Client: The target is a DNA-binding transcriptional regulator of the HxlR family from Nonomuraea maritima.

Target sequence: MSGGRAWTSPRCPVARTVDLVGDKWSLLIIRDAFDGIRRFSQFQRNLGVAKNILSDRLRNLVDAGILAIQPASDGSSYREYVLTSKGKDLFDVVVSLRQWGQEHAYAPGEDYVRLVDRTTDEPIPRLTYMTPDGSTVRADDTRVRKSSD

Starting minibinder: DDEIDKAAAAGDLELLEKLLREFFDDFIAKVGNEEEYKPIFDSQLKDVKNASGIEFEDLVLDLVYFFIFEEYRQLN

In silico complex, binder last:
């Protein structure tokens, strides 16, 4: 199997992404890494996940090239788990999960933490896909082309 | 299995250091390359011995799981 992994649906990029990061703990680890969490103990305390599960998920994310282990940025002898450039490309995915959750996964009046622009303190806007002529691309305007070869 | 956790929770620093050194020796027996790993372990152990409170527990956990992870990566 290519890359040492059995892909759920090898020709589907969505399925490949889900195979790499589609676990609950993997996505939450990636969220925490964007928030500056870097050490095993910090992930464990923040997530409340069993240590063996956390260890397995961190290992998988490092093996996938999404996290890397590096010397601590504070000069200590400890190691940190940090997002690679590949991992940083998941920012839009994490934001989209957050925005969907804010809209659909809270009861009326229920409070939640917000992601804001560091300078303006405003919420991060939704991604919009537009054609060159300025039209918004909606889901009904798209199709999956199965016959790529 | 949780002997290190128990020693840390009890604040038994002599037992904890003994157990961490045995843990590291087991790692080296399986992985080798002591020249690379011994300085890392020694520095981490020094930080554990100088820590207190929540930092102490965090550093013990970080030490143990770094080497568990490293053993897996080197042997798989």
């Amino acid at each position: 199997m290519s890359g040492g992994r059995a892909w759920t649906s090898p020709r589907c990029p969505v399925a490949r992404t889900v195979d790499l990061v589609g676990d609950k703990w993997s996505l939450l680890i990636i969220r925490d890494a964007f928030d500056g969490i870097r050490r095993f103990s910090q992930f464990q305390r923040n997530l409340g996940v069993a240590k063996n599960i956390l260890s397995d998920r961190l290992r998988n994310l490092v093996d996938a090239g999404i996290l890397a282990i590096q010397p601590a940025s504070d000069g200590s002898s400890y190691r940190e788990y940090v997002l690679t450039s590949k991992g940083k490309d998941l920012f839009d995915v994490v934001v989209s999960l957050r925005q969907w959750g804010q809209e659909h996964a809270y009861a009326p009046g229920e409070d939640y933490v917000r992601l804001v622009d560091r300078t303006t303190d405003e919420p991060i806007p939704r991604l919009t896909y537009m054609t060159p002529d300025g039209s918004t691309v909606r889901a009904d305007d798209t199709r999956v082309r199965k016959s790529s070869d | 299995d949780d002997e290190i956790d128990k020693a840390a929770a009890a604040g038994d620093l002599e037992l904890l250091e003994k157990l961490l050194r045995e843990f590291f020796d087991d790692f080296i027996a399986k992985v080798g390359n002591e020249e690379e790993y011994k300085p890392i372990f020694d520095s981490q152990l020094k930080d554990v011995k100088n820590a207190s409170g929540i930092e102490f527990e965090d550093l013990v956990l970080d030490l143990v799981y770094f080497f568990i992870f490293e053993e897996y990566r080197q042997l798989n």

Consultant: All structures and binding outcomes here are computed predictions, not laboratory measurements.

Client: What happens in the first round, with I40Y in the binder's helix 3 and D58N and D62E in helix 4?

Consultant: The variant ranks far lower, so the starting design remains the parent. There, I40 rests against target R79, D58 forms a salt bridge with target R45, and D62 hydrogen-bonds to target S41. The variant has no reliable pose, so lost charge and added bulk are both only possible causes.

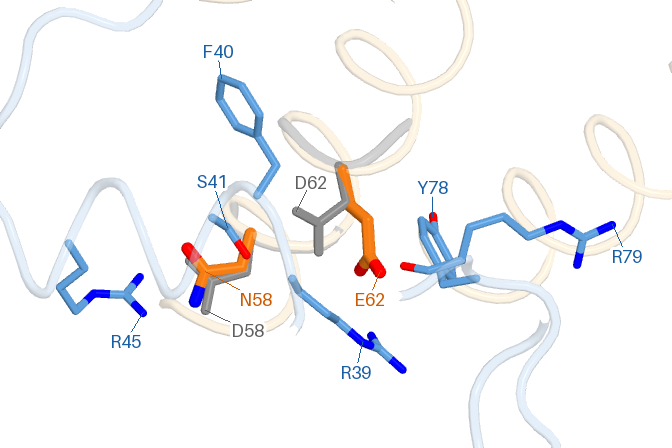
D62E and D58N overlaid on the parent's pose, with old side chains gray, new ones orange, and target residues, including R39, S41 and R45, blue. Throughout, dashed lines are the polar contacts of just the one model drawn; a bond that most other predictions lack is treated as absent in the text.

Client: How about L63Q and Q74R in helix 4?

Consultant: This design ranks higher and becomes the parent. Binder position 63 only grazes target Y78 with either side chain, and position 74 makes no lasting contact. Binder Q44 gains a hydrogen bond to the backbone of target S77, so the benefit may be indirect.

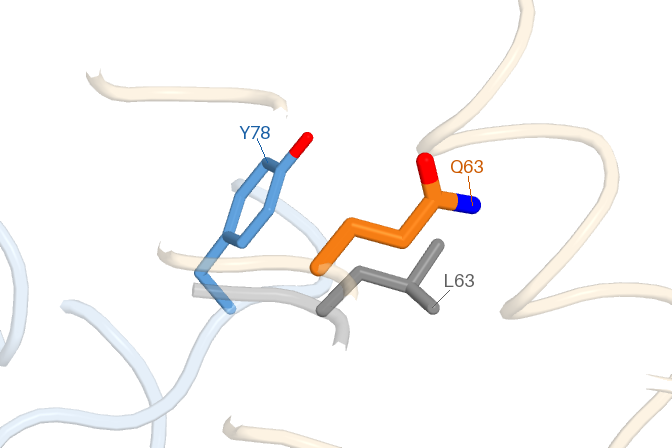
L63Q beside target Y78.

Client: What do Y65F and F69L do in the same helix?

Consultant: The modelled interaction gets much weaker, and both are dropped. In the parent, Y65 lies against target F40, K51 and S55, while F69 covers target R59, V62 and I69. Removing a hydroxyl and a ring may spoil that fit, but the variant's placement is too uncertain to tell.

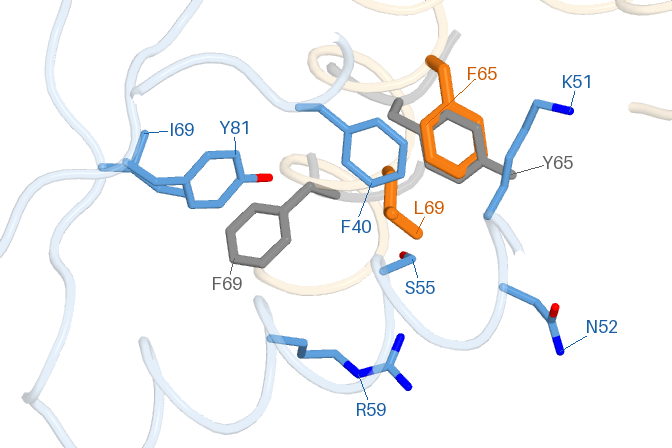
F69L and Y65F on the parent's pose, near target F40, K51, R59 and I69.

Client: And D47E in helix 3 with L59I in helix 4?

Consultant: That pair ranks lower, so the parent stays. The longer E47 reaches target S77 with hydrogen bonds, but I59 loses leucine's packing against target Y78, and binder Q44 loses its backbone hydrogen bond there. The losses around that tyrosine may outweigh the gain.

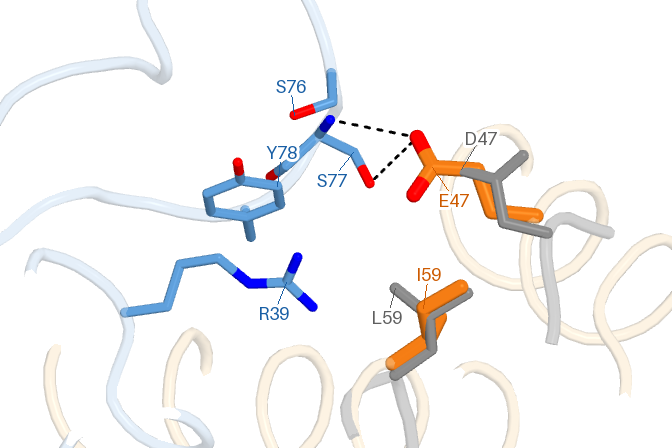
D47E and L59I near target S77 and Y78.

Client: How does Q44V in helix 3 fare with F66E in helix 4?

Consultant: It is expected to be a much weaker binder and is set aside. The parent's Q44 hydrogen-bonds to target S77 and Y78, and its F66 leans on target R79. Glutamate might seem a natural partner for that arginine, but no dependable pose emerges to support the pairing.

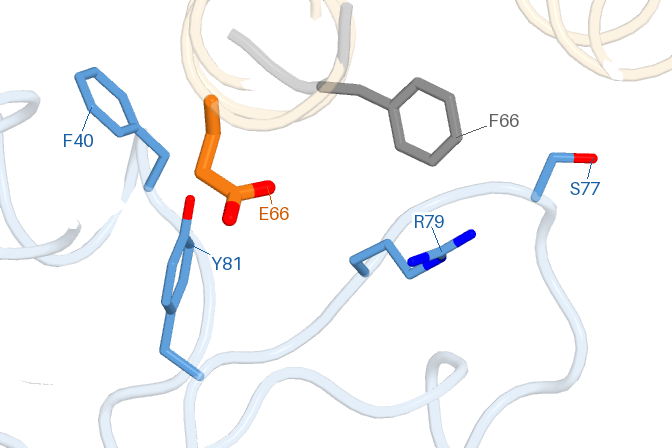
F66E overlaid on the parent's pose, near target F40, R79 and Y81.

Client: What about I54S and D62N, both in helix 4?

Consultant: They rank far lower and are not kept. S54 gives up isoleucine's contact with target R45. N62 still touches target Y78 but loses aspartate's salt bridge to target R39 and hydrogen bonds to target S41. Asparagine is similar in size, which suggests charge matters, though I54S may share the cost.

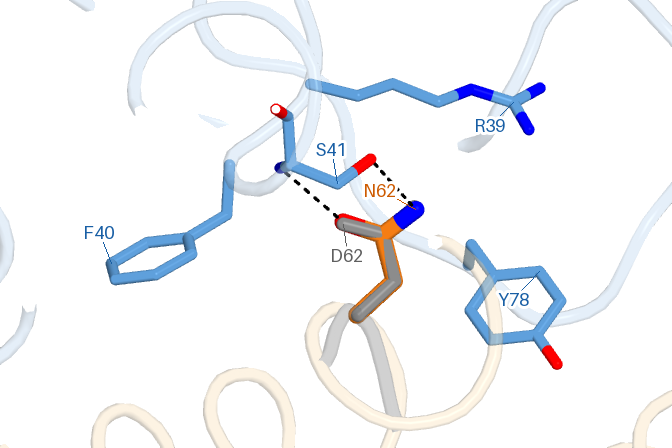
D62N among target R39, F40, S41 and Y78.

Client: Suppose helix 4 takes D58E and Y72E.

Consultant: The modelled interaction gets weaker, leaving the parent in place. E58 preserves the salt bridge to target R45. E72 pairs with target R59 but sacrifices tyrosine's packing on target R59 and D63 and its hydrogen bond to the latter. A charge pair may not replace what the ring and hydroxyl supply.

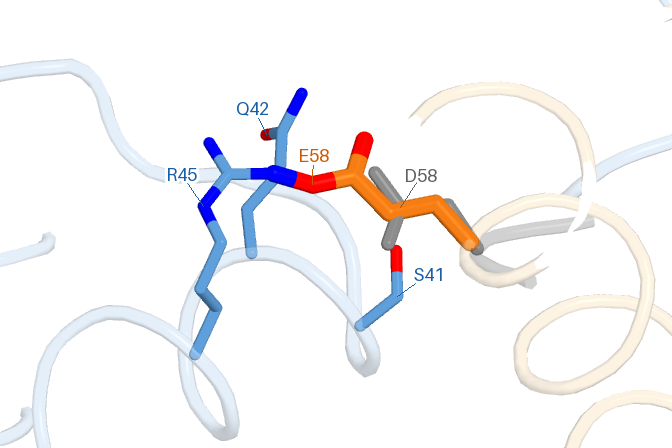
D58E beside target S41, Q42 and R45.

Client: What comes of Q44K, D62E and Y72F, across helices 3 and 4?

Consultant: The combination ranks far lower and is discarded, with no trustworthy pose. Lysine replaces the binder's amide near target S77, glutamate lengthens the acid facing target R39 and S41, and phenylalanine lacks the hydroxyl for target D63. Any of these could disturb the hydrogen bonding.

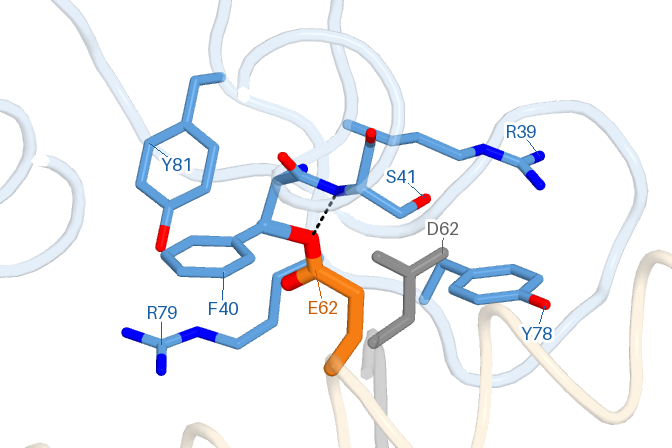
D62E near target R39, S41 and Y78.

Client: And L59W with D62Q in helix 4?

Consultant: A much weaker binder is expected, so neither carries forward. The parent's L59 and D62 both touch target Y78. Tryptophan may crowd that spot, and glutamine cannot form the salt bridge to target R39, but the variant's actual contacts are unresolved.

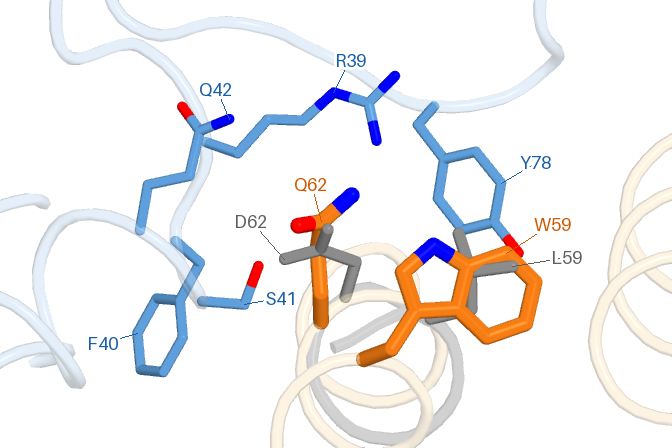
D62Q and L59W on the parent's pose, near target R39, S41 and Y78.

Client: How does a round pairing the binder's Q44L with Y65F go?

Consultant: It ranks lower, and the parent holds. L44 touches target S77 but loses glutamine's hydrogen bonds to target S77 and Y78, while F65 keeps tyrosine's packing partners. Elsewhere, binder D47 and E55 gain polar contacts and binder E70 loses its salt bridge to target R79. Q44L is a plausible cause, though it is not isolated.

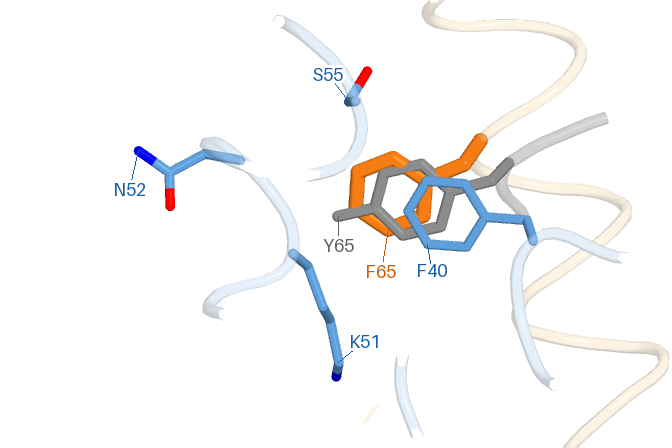
Y65F beside target F40, K51, N52 and S55.

Client: What do I54M and L61F do in helix 4?

Consultant: The modelled interaction becomes far weaker, and both are left behind. The parent's I54 touches target R45, and its L61 nestles among target F40, S41, Q44 and K51. A rigid ring may fit poorly there, although without a credible pose that remains a guess.

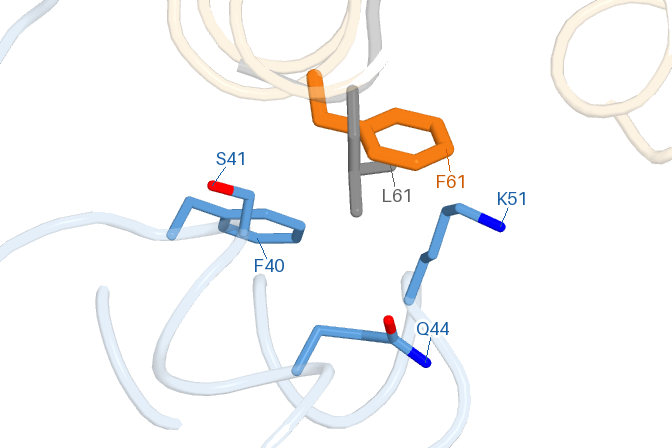
L61F among target F40, S41, Q44 and K51.

Client: What if D5A in helix 1 accompanies D62Q?

Consultant: That ranks far lower, and the parent is unchanged. The edits remove the acids that pair with target K51 and R39, respectively. The variant cannot be placed with confidence, but poorer charge matching is a reasonable inference.

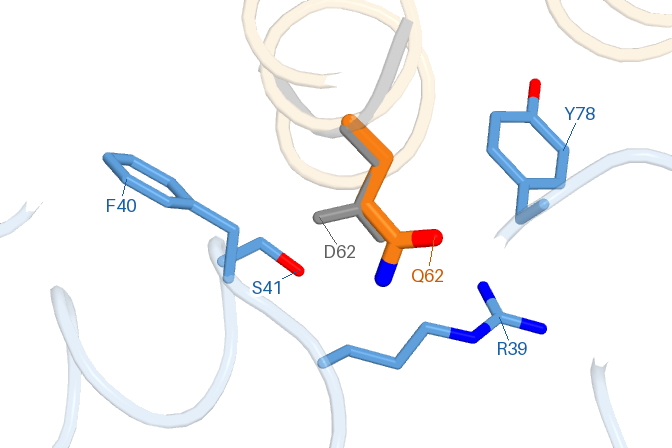
D62Q overlaid on the parent's pose, near target R39, F40, S41 and Y78.

Client: How about Q63I, Y65D and F69I along helix 4?

Consultant: The ranking is about the same, so the parent stays. Binder I63 now packs against target Y78. D65 keeps target F40 and trades target K51 and S55 for packing and a hydrogen bond with target Y81. Isoleucine at binder position 69 retains only target I69, and binder Q44 loses its hydrogen bonds. Gains and losses may cancel.

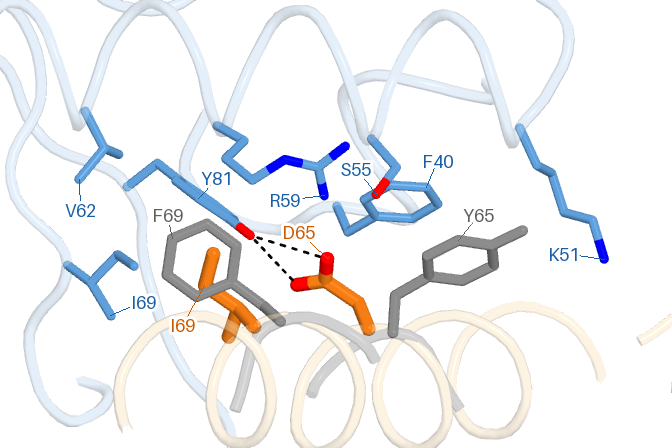
Y65D and F69I near target F40, R59, I69 and Y81.

Client: And the binder edits D5S and D58N?

Consultant: This variant is expected to bind much more weakly and is dropped. S5 and N58 still reach target K51 and R45, but through hydrogen bonds instead of salt bridges. Binder E57 picks up target R45, while binder E70 lets go of target R79. Neutral partners seem a poor substitute for acids on this basic surface.

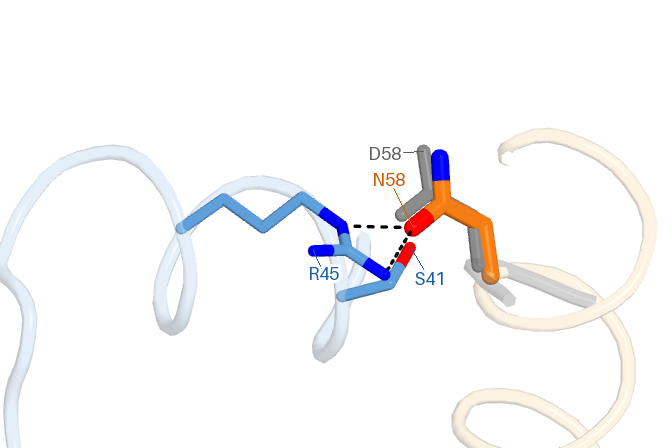
D58N beside target S41 and R45.

Client: What about D1S at the binder's N-terminus, with F56Q and F69W in helix 4?

Consultant: The modelled interaction gets stronger, and all three enter the parent. W69 covers target R59, V62 and I69 as phenylalanine does, while binder positions 1 and 56 have no stable target contact before or after. Binder E55 gains a salt bridge to target R39, and binder D58 a hydrogen bond to target Q42. No single edit can take the credit.

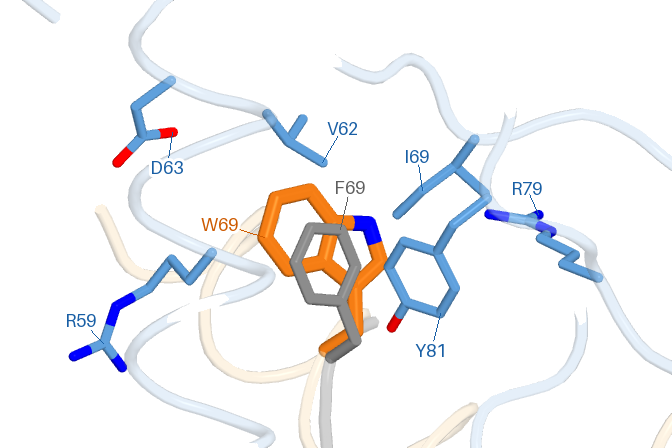
F69W near target R59, V62 and I69.

Client: What follows from K6E in helix 1 with the reversal W69F?

Consultant: It ranks higher and becomes the parent. Neither lysine nor glutamate at binder position 6 holds a target contact, and F69 keeps tryptophan's partners. Binder D62 adds a hydrogen bond to the backbone of target F40. The larger ring appears unnecessary, and extra negative charge may suit the basic site, but the effects are not separated.

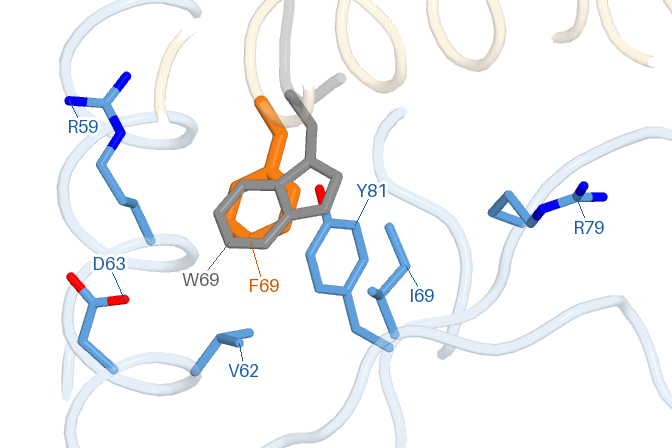
W69F near target R59, V62 and I69.

Client: How do I54V and D62Y fare in helix 4?

Consultant: They rank far lower and are not adopted. The parent's I54 only brushes target R45, whereas its D62 ties together target R39, F40 and S41. A bulky, neutral tyrosine probably cannot reproduce that network, though there is no reliable pose to confirm it.

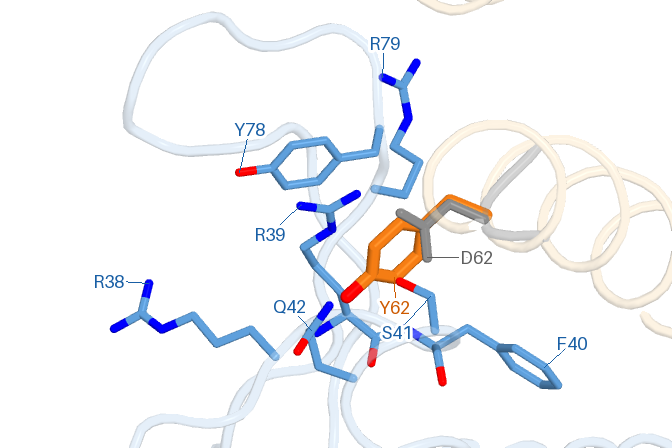
D62Y on the parent's pose, near target R39, F40, S41 and Y78.

Client: And D58E with L61Q in that helix?

Consultant: The modelled interaction gets much weaker, so the parent stands. E58 keeps the salt bridge to target R45 but loses the hydrogen bond to target Q42. Q61 touches target S41 and K51 as leucine does, and binder D62 loses its bond to target F40. The longer acid or the polar replacement for leucine may unsettle this patch.

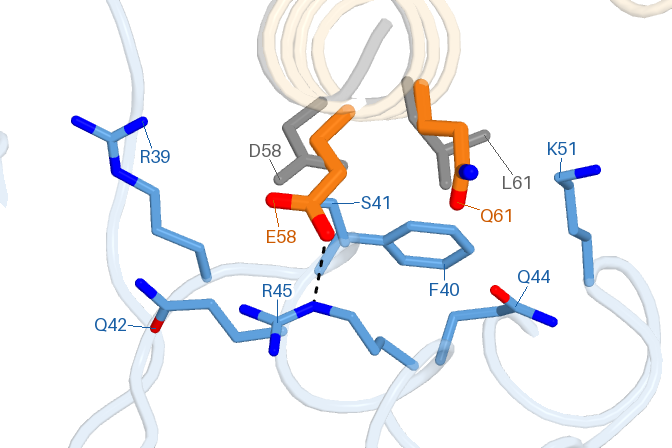
L61Q and D58E near target S41, Q42, R45 and K51.

Client: What happens with Y65F and Y72D, also in helix 4?

Consultant: The result is expected to be a weaker binder and is not kept. F65 packs as tyrosine does. D72 forms a salt bridge to target R59 but loses the ring's packing there and the hydrogen bond to target D63. Contacts also shift around target F40, S77 and Y78. The echo of Y72E suggests tyrosine is preferable, though neither acid appears alone.

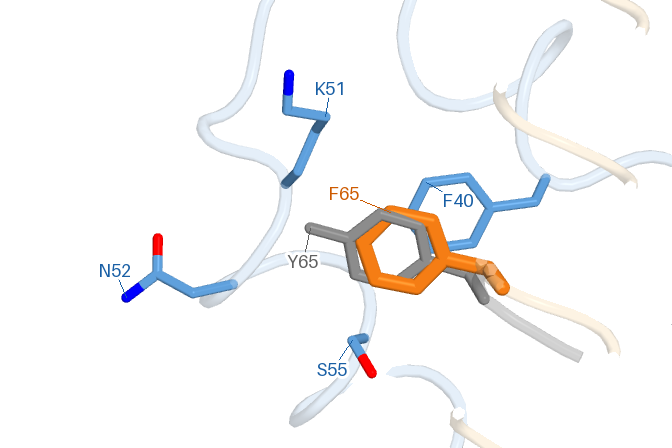
Y65F among target F40, K51, N52 and S55.

Client: Which design is best overall?

Consultant: The parent from the K6E and W69F round, which ranks far higher than the start and has a confidently predicted interface. It carries D1S, K6E, F56Q, L63Q and Q74R.

Final sequence: SDEIDEAAAAGDLELLEKLLREFFDDFIAKVGNEEEYKPIFDSQLKDVKNASGIEQEDLVLDQVYFFIFEEYRRLN

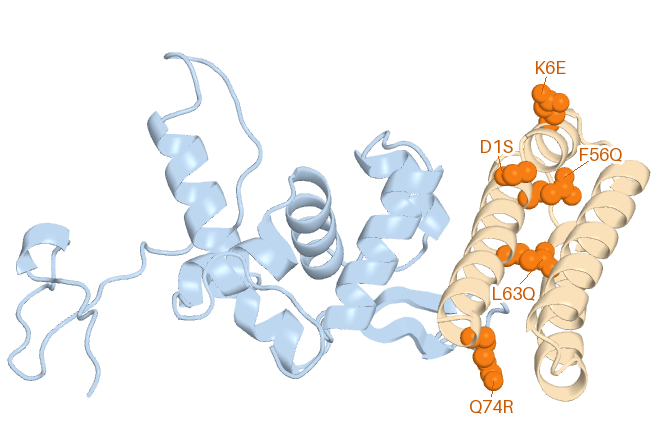
The whole final complex, with the target pale blue, the binder pale orange, and side chains that differ from the start as orange spheres.

Client: What does this target want from a binder?

Consultant: The predictions favor acids facing its basic residues, with hydrophobic packing alongside, mostly from helix 4. Because edits come in groups, each preference is an inference. The clearest is binder D62, a short acid engaging target R39, F40 and S41: every variant replacing it ranks far lower. Aspartate is also favored at binder position 58, facing target Q42 and R45, while binder D5 and E55 pair with target K51 and R39.

For packing, the predictions favor the binder's aliphatic L61, its aromatic F66 and F69, and its Y72, which also hydrogen-bonds to target D63. Binder Y65 packs on target F40, though one combination changing binder positions 63, 65 and 69 holds level. In helix 3, I40 meets target R79, and the polar Q44 and D47 hydrogen-bond to target S77.

They argue against neutralizing or lengthening the central aspartates, making binder position 61 aromatic or polar, or trading the binder's F66 or Y72 for an acid merely because an arginine is close. The retained edits all lie outside the main contacts, so the predictions favor preserving this core and adjusting the positions around it.